Student: The target is a DUF2314 domain-containing protein from Betaproteobacteria.

Target sequence: MKKHPWILCAAAALALAAPLVQAKDLSEKAARDEIVTMKDEDPAMQKAFDKARKTLSEFLKKAANPADGTDNYALKVGLSDGRNTEYFWVTDFEQEGDRFTATLGNTPRLVRKYSAGDEVSFARTQIVDWLYMDEAKGRMMGNFTACALLTRESASSAAAFKKQYGLSCDD

Starting minibinder: MIILDFMIYVTDEQLEAALNFLINPFRKLPGVDGKKRVRVTVTKYPHSKGKSMYDIRIDEEEE

Computed backbone of the complex, before any changes:
Amino acid sequence: MKKHPWILCAAAALALAAPLVQAKDLSEKAARDEIVTMKDEDPAMQKAFDKARKTLSEFLKKAANPADGTDNYALKVGLSDGRNTEYFWVTDFEQEGDRFTATLGNTPRLVRKYSAGDEVSFARTQIVDWLYMDEAKGRMMGNFTACALLTRESASSAAAFKKQYGLSCDD
Amino acid sequence: MIILDFMIYVTDEQLEAALNFLINPFRKLPGVDGKKRVRVTVTKYPHSKGKSMYDIRIDEEEE
């Protein structure tokens, strides 16, 4: 069978309103606003931010001189209006010292002074994650915040996601 | 409010499967009327290699 993506043919694009089954633990976490807490205060998310920041210089060096077989270098940036912070992945960023510029691909939901297509400027301290694809390793490198979010999934669901997209997390 | 985003690098054929996998945990969330809705926003960044970068944002929508 052809490039029929495994999941496409079986997925039947189930309606987003599929009935609840036995996701009590996940439902309680969502109802307690834990996902928002995971963005800013959850220990797993804070550890992800810390790991990304500690390795950022190596990432930026690679992004400036990409090795063959690597691409899709991106930064995750926190933009704030003083009350809310929203995070965005940006590609094609440029660096000048400790300042960065990039074009937003999405219109923020909370920090409404920005719109998709805007050029934004940000400091190094606003960067909370990074990623790139490494074809030689068959893996997405970085993306530590996704790894943190996956700790809210069952072990089997998290493992399937990591395998399908080559996400290495603590590898 | 839940605001999560994922950057993935897939072909267009792989996108639906990836979306279903990423949103599946949120399909069972309780809501105000027993059914909580999530909004999924997908932004395609064109690329020349037969794959595209997709920024998938998932946020909780209040009715």
């Amino acid at each position: 069978m052809k490039k029929h993506p495994w999941i496409l043919c079986a997925a039947a694009a189930l309606a987003l309103a599929a009935p609840l089954v036995q996701a009590k633990d996940l439902s309680e976490k969502a109802a307690r606003d834990e996902i928002v807490t995971m963005k800013d205060e959850d220990p797993a998310m804070q550890k992800a931010f810390d790991k990304a920041r500690k390795t950022l210089s190596e990432f930026l060096k690679k992004a400036a001189n990409p090795a063959d077989g690597t691409d899709n270098y991106a930064l995750k940036v926190g933009l704030s209006d003083g009350r809310n912070t929203e995070y965005f992945w940006v590609t094609d960023f440029e660096q000048e010292g400790d300042r960065f510029t990039a074009t937003l691909g999405n219109t923020p939901r909370l920090v409404r002074k920005y719109s998709a297509g805007d050029e934004v400027s940000f400091a190094r301290t606003q960067i909370v994650d990074w990623l790139y694809m490494d074809e030689a390793k068959g893996r997405m490198m970085g993306n530590f915040t996704a790894c943190a979010l996956l700790t809210r999934e069952s072990a089997s669901s998290a493992a399937a996601f990591k395998k399908q997209y080559g996400l290495s997390c603590d590898d | 409010m839940i605001i999560l985003d994922f950057m993935i690098y897939v072909t267009d054929e792989q996108l639906e499967a990836a979306l279903n996998f990423l949103i599946n945990p949120f399909r069972k969330l309780p809501g105000v009327d027993g059914k909580k809705r999530v909004r999924v926003t997908v932004t395609k960044y064109p690329h020349s290699k037969g794959k595209s970068m997709y920024d998938i944002r998932i946020d909780e929508e209040e009715e």

All structures and binding outcomes here are computed predictions, not measurements.

What happens with isoleucine in place of the binder's Glu13, arginine in place of Glu16 and glutamate in place of Asp59?

Tutor: Predicted binding is weaker. The changes lie in the helix and third strand, but neither sequence has a reliable placement on the target, so contacts cannot explain this.

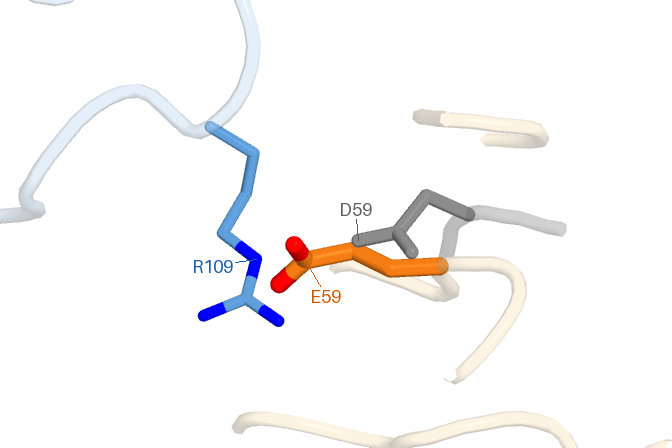
Glutamate (orange) in place of Asp59 (gray), with target Arg109 (blue). Each close-up shows one of several predicted models, with close polar atoms joined by dashes; the text follows the consensus of the predictions, so the two can differ.

Student: And aspartate in place of Leu4, arginine in place of Lys28 and isoleucine in place of Pro30?

Tutor: This candidate is inferior by the score. With these first-strand, helix and loop changes, its placement remains uncertain, so the start stays the parent sequence.

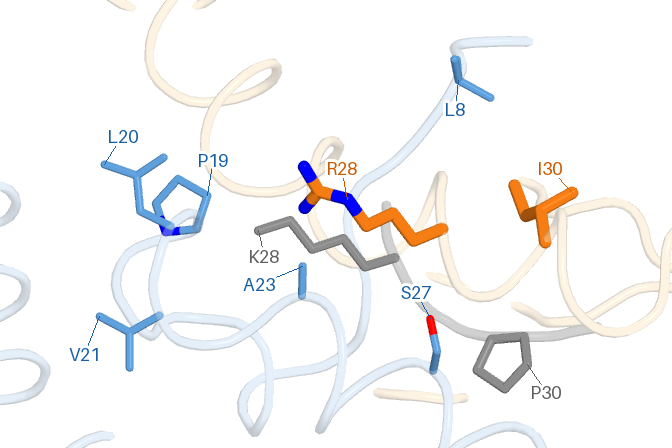
Arginine in place of Lys28 and isoleucine in place of Pro30, with target Pro19, Leu20 and Val21.

Student: What about methionine in place of Phe6 and arginine in place of Tyr9?

Tutor: The pair is predicted to strengthen binding and is carried forward. An interface now emerges. On the first strand, flexible, nonpolar Met6 lies against the target's hydrophobic Ala146, Leu149 and Phe161, while Arg9 contacts target Met133 and forms a salt bridge with Glu135. Either change could be responsible.

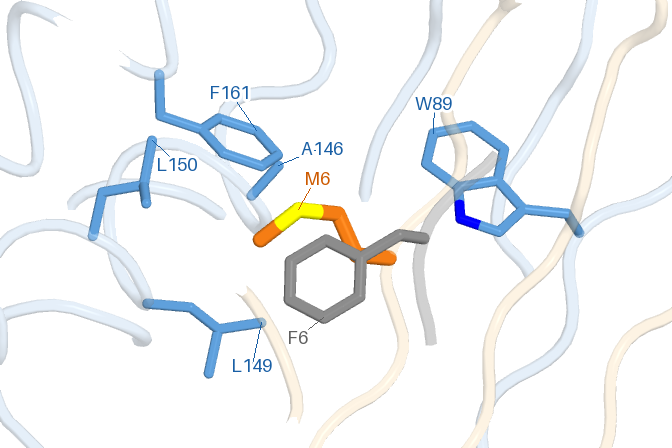
Methionine in place of Phe6, with target Ala146, Leu149 and Phe161.

Student: Tyrosine in place of Met6, aspartate in place of Arg39 and glutamine in place of Ser48?

Tutor: Predicted binding is far weaker, with no dependable placement. Tyrosine's rigid ring and hydroxyl may fit poorly in Met6's hydrophobic patch. The second-strand changes seem less suspect: Arg39 faces a like charge in target Arg109, and Ser48 has no consistent contact.

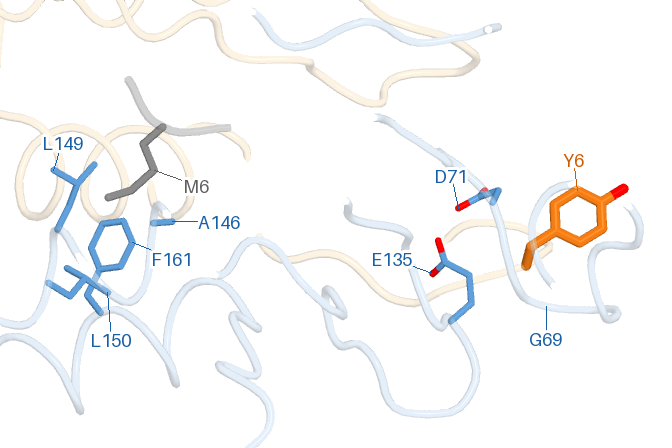
Tyrosine in place of Met6, overlaid on the parent's pose, with target Ala146, Leu149 and Phe161.

Student: How about tryptophan in place of Gln14, tyrosine in place of His47 and glutamate in place of Asp59?

Tutor: This is expected to be a much weaker binder. In the parent sequence, Gln14 and His47 only graze target Tyr165 and Asn72, respectively, and Asp59 pairs with target Arg109. Larger side chains may fit badly, but the candidate's placement is too uncertain to tell.

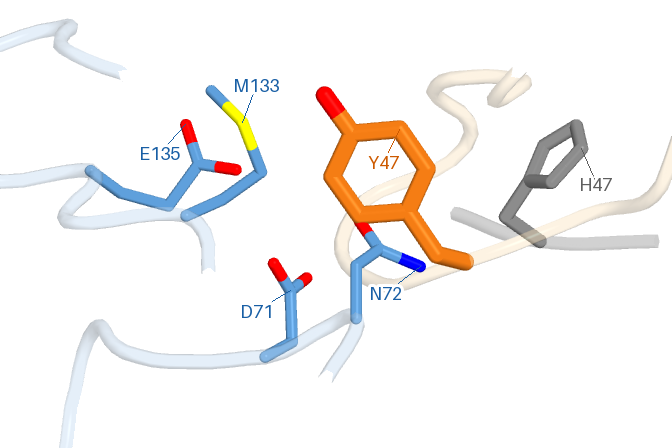
Tyrosine in place of His47, overlaid on the parent's pose, with target Asp71 and Asn72.

Student: Methionine in place of Arg9, glycine in place of Ala17 and aspartate in place of Phe21?

Tutor: These are predicted to weaken binding greatly, leaving no clear interface. Arg9's salt bridge becomes impossible, and glycine may loosen the helix. Phe21, also helical, rests against target Ser157 and Phe161, where a charge probably substitutes poorly for an aromatic ring.

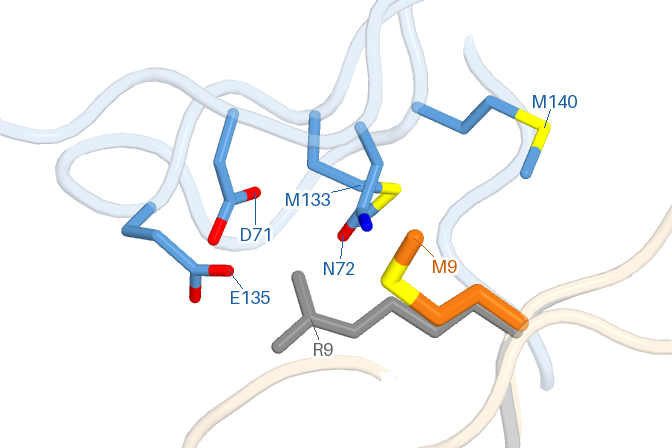
Methionine in place of Arg9, overlaid on the parent's pose, with target Met133 and Glu135.

Student: What of tryptophan in place of Ile8, glycine in place of Ala17 and leucine in place of Ala18?

Tutor: By the score it is inferior, and its placement is unresolved. In the parent sequence, Ile8 meets target Phe161, while Ala18 lies against target Tyr165 and hydrogen-bonds to it through the backbone. Extra bulk may crowd these aromatics, or glycine may destabilize the helix.

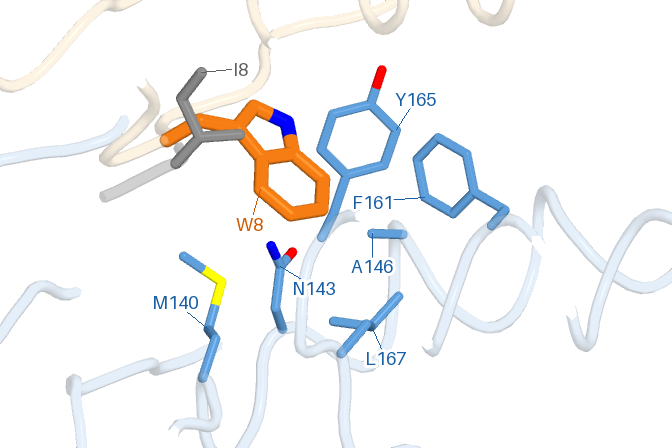
Tryptophan in place of Ile8, with target Met140, Phe161 and Tyr165.

Student: Glutamate in place of Gln14, leucine in place of Pro25 and alanine in place of Asp59?

Tutor: Predicted binding is far stronger, making this the parent sequence. Pro25 only skims the target, whereas Leu25 settles against target Leu149, Arg152 and Glu153 and probably suits the helix better. Glu14 hydrogen-bonds to target Gln164 and contacts Tyr165 more fully. Ala59 gives up a salt bridge, but as the binder shifts, its Met1 reaches target Leu110 and its Ile3 reaches target Glu86 and Arg109. The credit belongs to the combination.

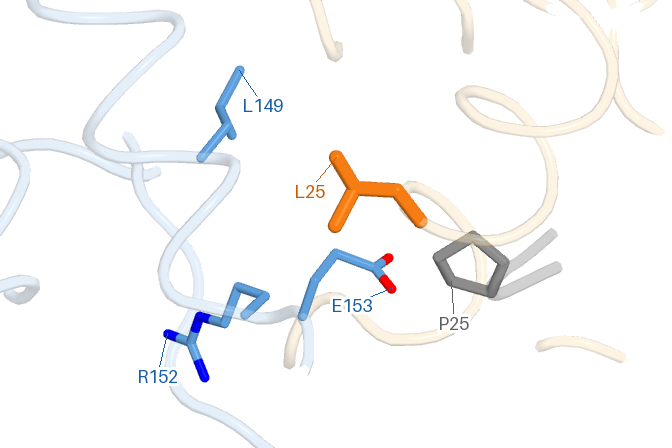
Leucine in place of Pro25, the old binder overlaid on the new pose, with target Leu149, Arg152 and Glu153.

Student: And alanine in place of Leu22, leucine in place of Pro30 and isoleucine in place of Ala59?

Tutor: That candidate is far inferior by the score. Helical position 22 loses target Phe161, and loop position 30 loses target Arg152. The binder moves, separating Met6 from target Ala146 and Phe161. New contacts, including Ile59 with target Arg109, apparently cannot offset the lost hydrophobic packing.

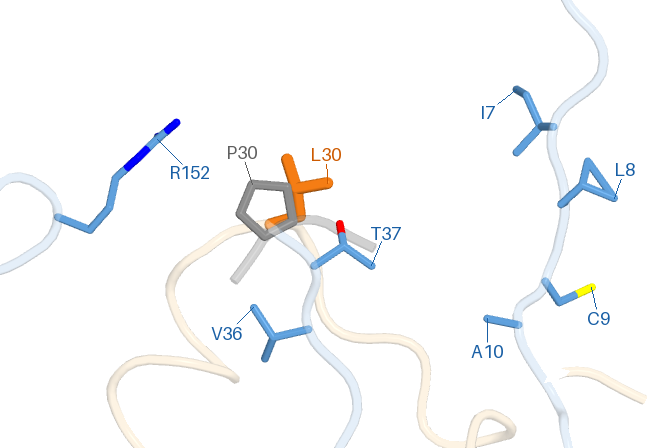
Leucine in place of Pro30, with target Val36, Thr37 and Arg152.

Student: Threonine in place of Ile8, tyrosine in place of both Gly31 and Ser48, and leucine in place of Arg57?

Tutor: A much weaker binder is expected, without a trustworthy placement. The first three positions contact little in the parent sequence. Third-strand Arg57, however, forms a salt bridge with target Glu86, hydrogen-bonds to Tyr87's backbone and lies against Phe88 and Asn106. Leucine cannot make those polar bonds, a plausible cause.

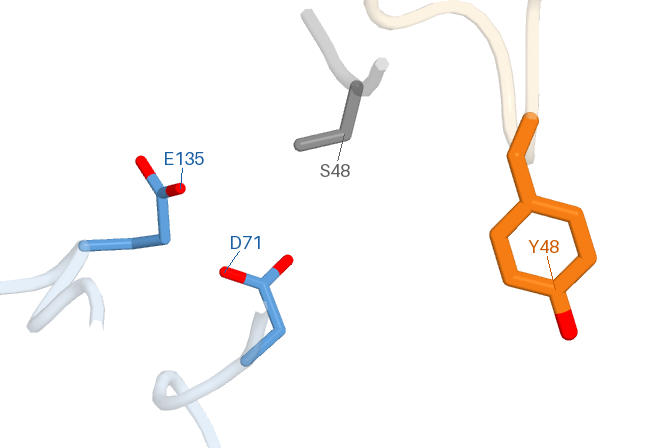
Tyrosine in place of Ser48, overlaid on the parent's pose, with target Asp71 and Glu135.

Student: What about alanine in place of Leu22, histidine in place of Arg39 and glycine in place of Arg57?

Tutor: Together they are predicted to weaken binding sharply. His39 contacts target Arg109 and should ease the repulsion there, but Ala22 again loses target Phe161. Gly57 trades arginine's whole network for a backbone hydrogen bond to target Arg109. The losses probably dominate.

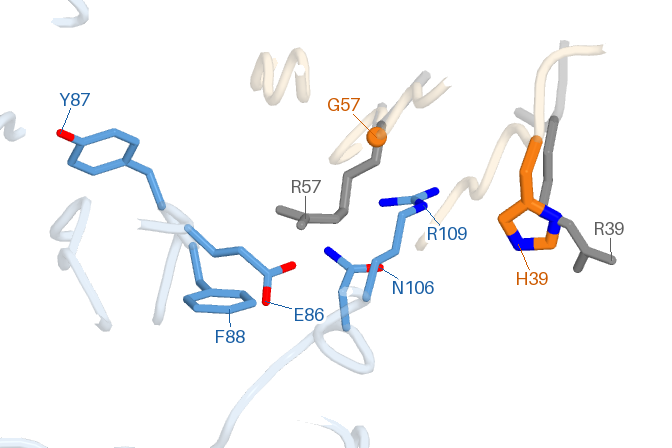
Glycine in place of Arg57 and histidine in place of Arg39, with target Glu86, Phe88 and Arg109.

Student: Glutamate in place of Arg9, tyrosine in place of Gly31, tryptophan in place of Asp55 and methionine in place of Arg57?

Tutor: Predicted binding is weaker. Tyr31 finds target Leu26, and third-strand Trp55 lies against target Phe88 and Trp89, though without aspartate's hydrogen bond to Asn106. The salt bridges to target Glu135 and Glu86 disappear, and the added aromatic contact seemingly fails to compensate.

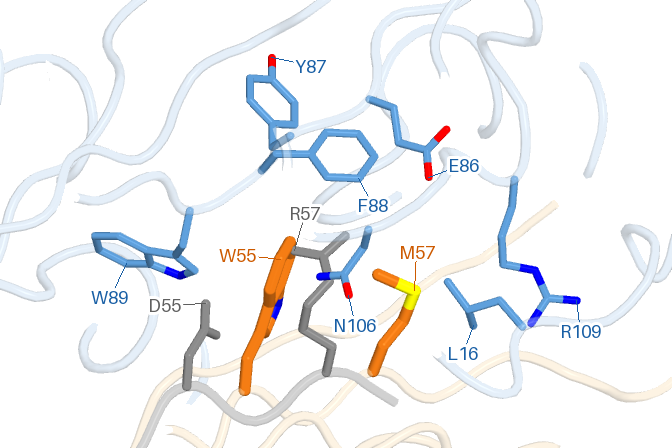
Tryptophan in place of Asp55 and methionine in place of Arg57, with target Glu86, Phe88 and Trp89.

Student: Leucine in place of Val10, aspartate in place of Arg39, glutamate in place of Thr41 and lysine in place of Pro46?

Tutor: This candidate is superior by the score and becomes the parent sequence. Along the second strand, Asp39 turns a like-charge encounter with target Arg109 into a salt bridge, Glu41 gains a hydrogen bond to target Thr107's backbone, and Lys46 newly pairs with target Asp71. Leu10 keeps valine's contact with target Tyr165. Better charge matching likely helps, which suggests that the earlier Asp39 candidate suffers from its other changes.

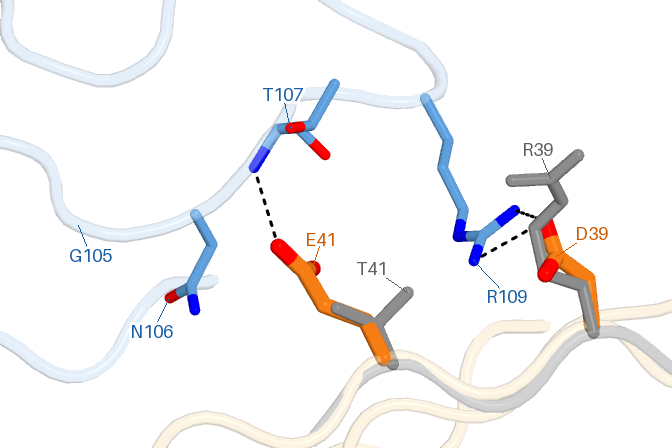
Glutamate in place of Thr41 and aspartate in place of Arg39, with target Asn106, Thr107 and Arg109.

Student: How about histidine in place of Met6 and glycine in place of Met7?

Tutor: Predicted binding is much weaker, and the interface becomes uncertain. Histidine brings polarity to Met6's hydrophobic patch. Glycine removes the side chain that meets target Trp89 and Leu131, and may loosen the strand whose backbone bonds to target Asn143.

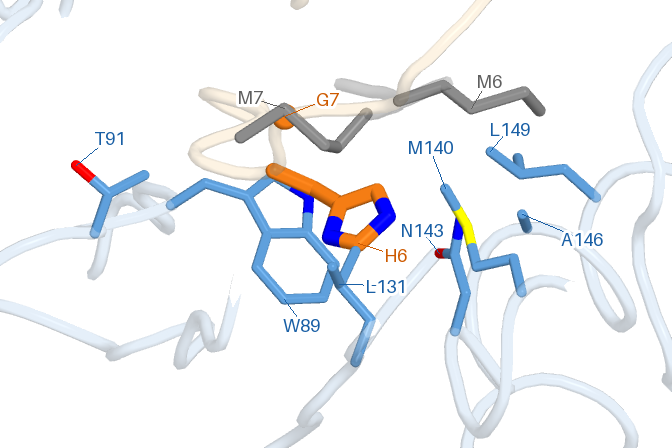
Histidine in place of Met6 and glycine in place of Met7, overlaid on the parent's pose, with target Trp89, Leu131 and Leu149.

Student: Leucine in place of Arg9, alanine in place of Leu10, lysine in place of Arg27 and aspartate in place of Glu41?

Tutor: Predicted binding is about unchanged, so the parent sequence stays. Leu9 loses the salt bridge but keeps target Met133 and adds a backbone hydrogen bond with target Tyr165, which Ala10 still contacts. Asp41 exchanges target Asn106 and Thr107 for a salt bridge with Arg109, while helical position 27 still has no regular partner. Gains and losses may cancel.

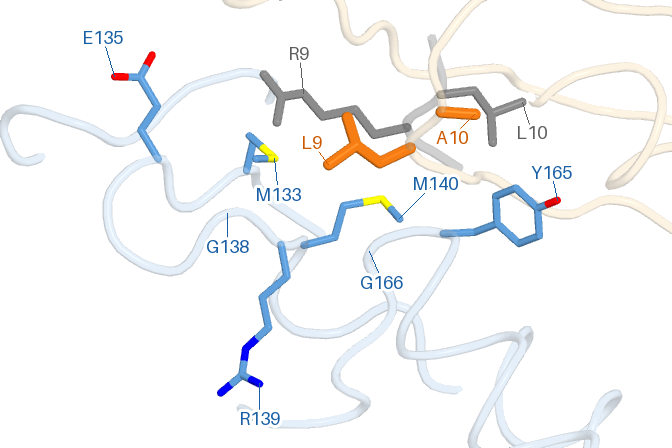
Leucine in place of Arg9 and alanine in place of Leu10, with target Met133, Glu135 and Tyr165.

Student: Methionine in place of Asp5, tyrosine in place of Leu25 and arginine in place of Lys49?

Tutor: This is expected to be a far weaker binder. First-strand Met5 gains target Tyr87 and Phe88 but loses a backbone hydrogen bond to Lys76. Tyr25 bonds to target Leu149's backbone but loses Glu153, and loop residue Arg49 contacts target Glu135 more fully. The binder also shifts, pulling its Met1, Leu4 and Leu22 off their hydrophobic partners, which may outweigh the gains.

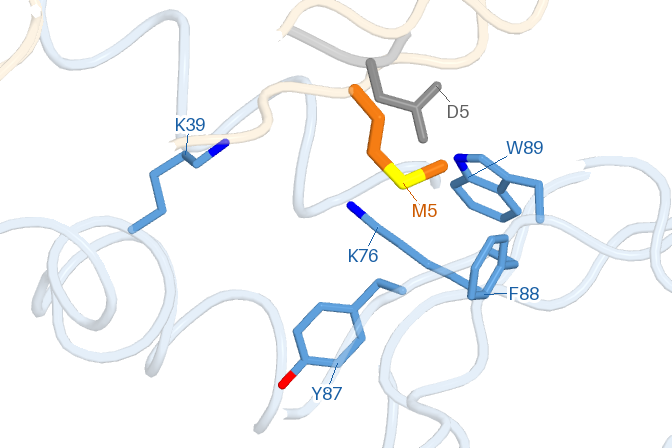
Methionine in place of Asp5, with target Lys76, Tyr87 and Phe88.

Student: Which candidate is best overall?

Tutor: The one combining Met6, Arg9, Leu10, Glu14, Leu25, Asp39, Glu41, Lys46 and Ala59. Its interface is confidently modelled, and its predicted binding is far stronger than the start's.

Final sequence: MIILDMMIRLTDEELEAALNFLINLFRKLPGVDGKKRVDVEVTKYKHSKGKSMYDIRIAEEEE

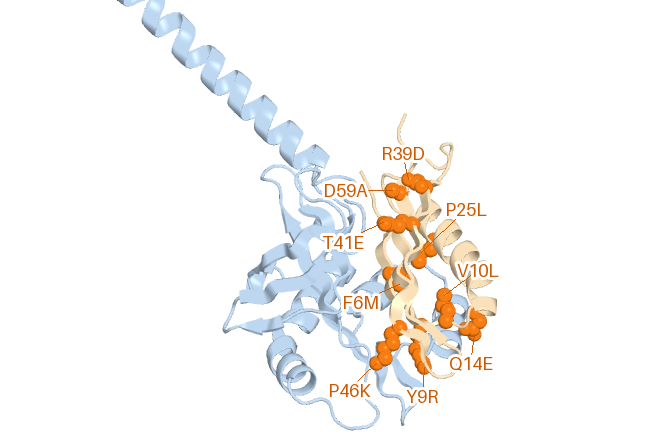
The final complex, with the target pale blue, the binder pale orange and side chains that differ from the start as orange spheres.

Student: What does this target want from a binder?

Tutor: Because the changes come in groups, individual roles are inferences. The predictions favor nonpolar side chains over the target's helical patch around Leu149 and Phe161, supplied by binder Met6, Ile8, Phe21, Leu22 and Leu25, with Met7 covering target Trp89 and Leu131.

Around that core they favor polar matches: Arg57 with target Glu86, Asp39 with target Arg109, Lys46 with target Asp71, and hydrogen bonds from binder Glu14 and Glu41. Positions 9, 10 and 41 allow some variation, and position 59 need not be acidic.

They disfavor combinations that put polar rings at 6 or 25, charge at 21, extra bulk at 8 and 18, or glycine in the strands or helix, as well as those that shorten Leu22 or replace Arg57.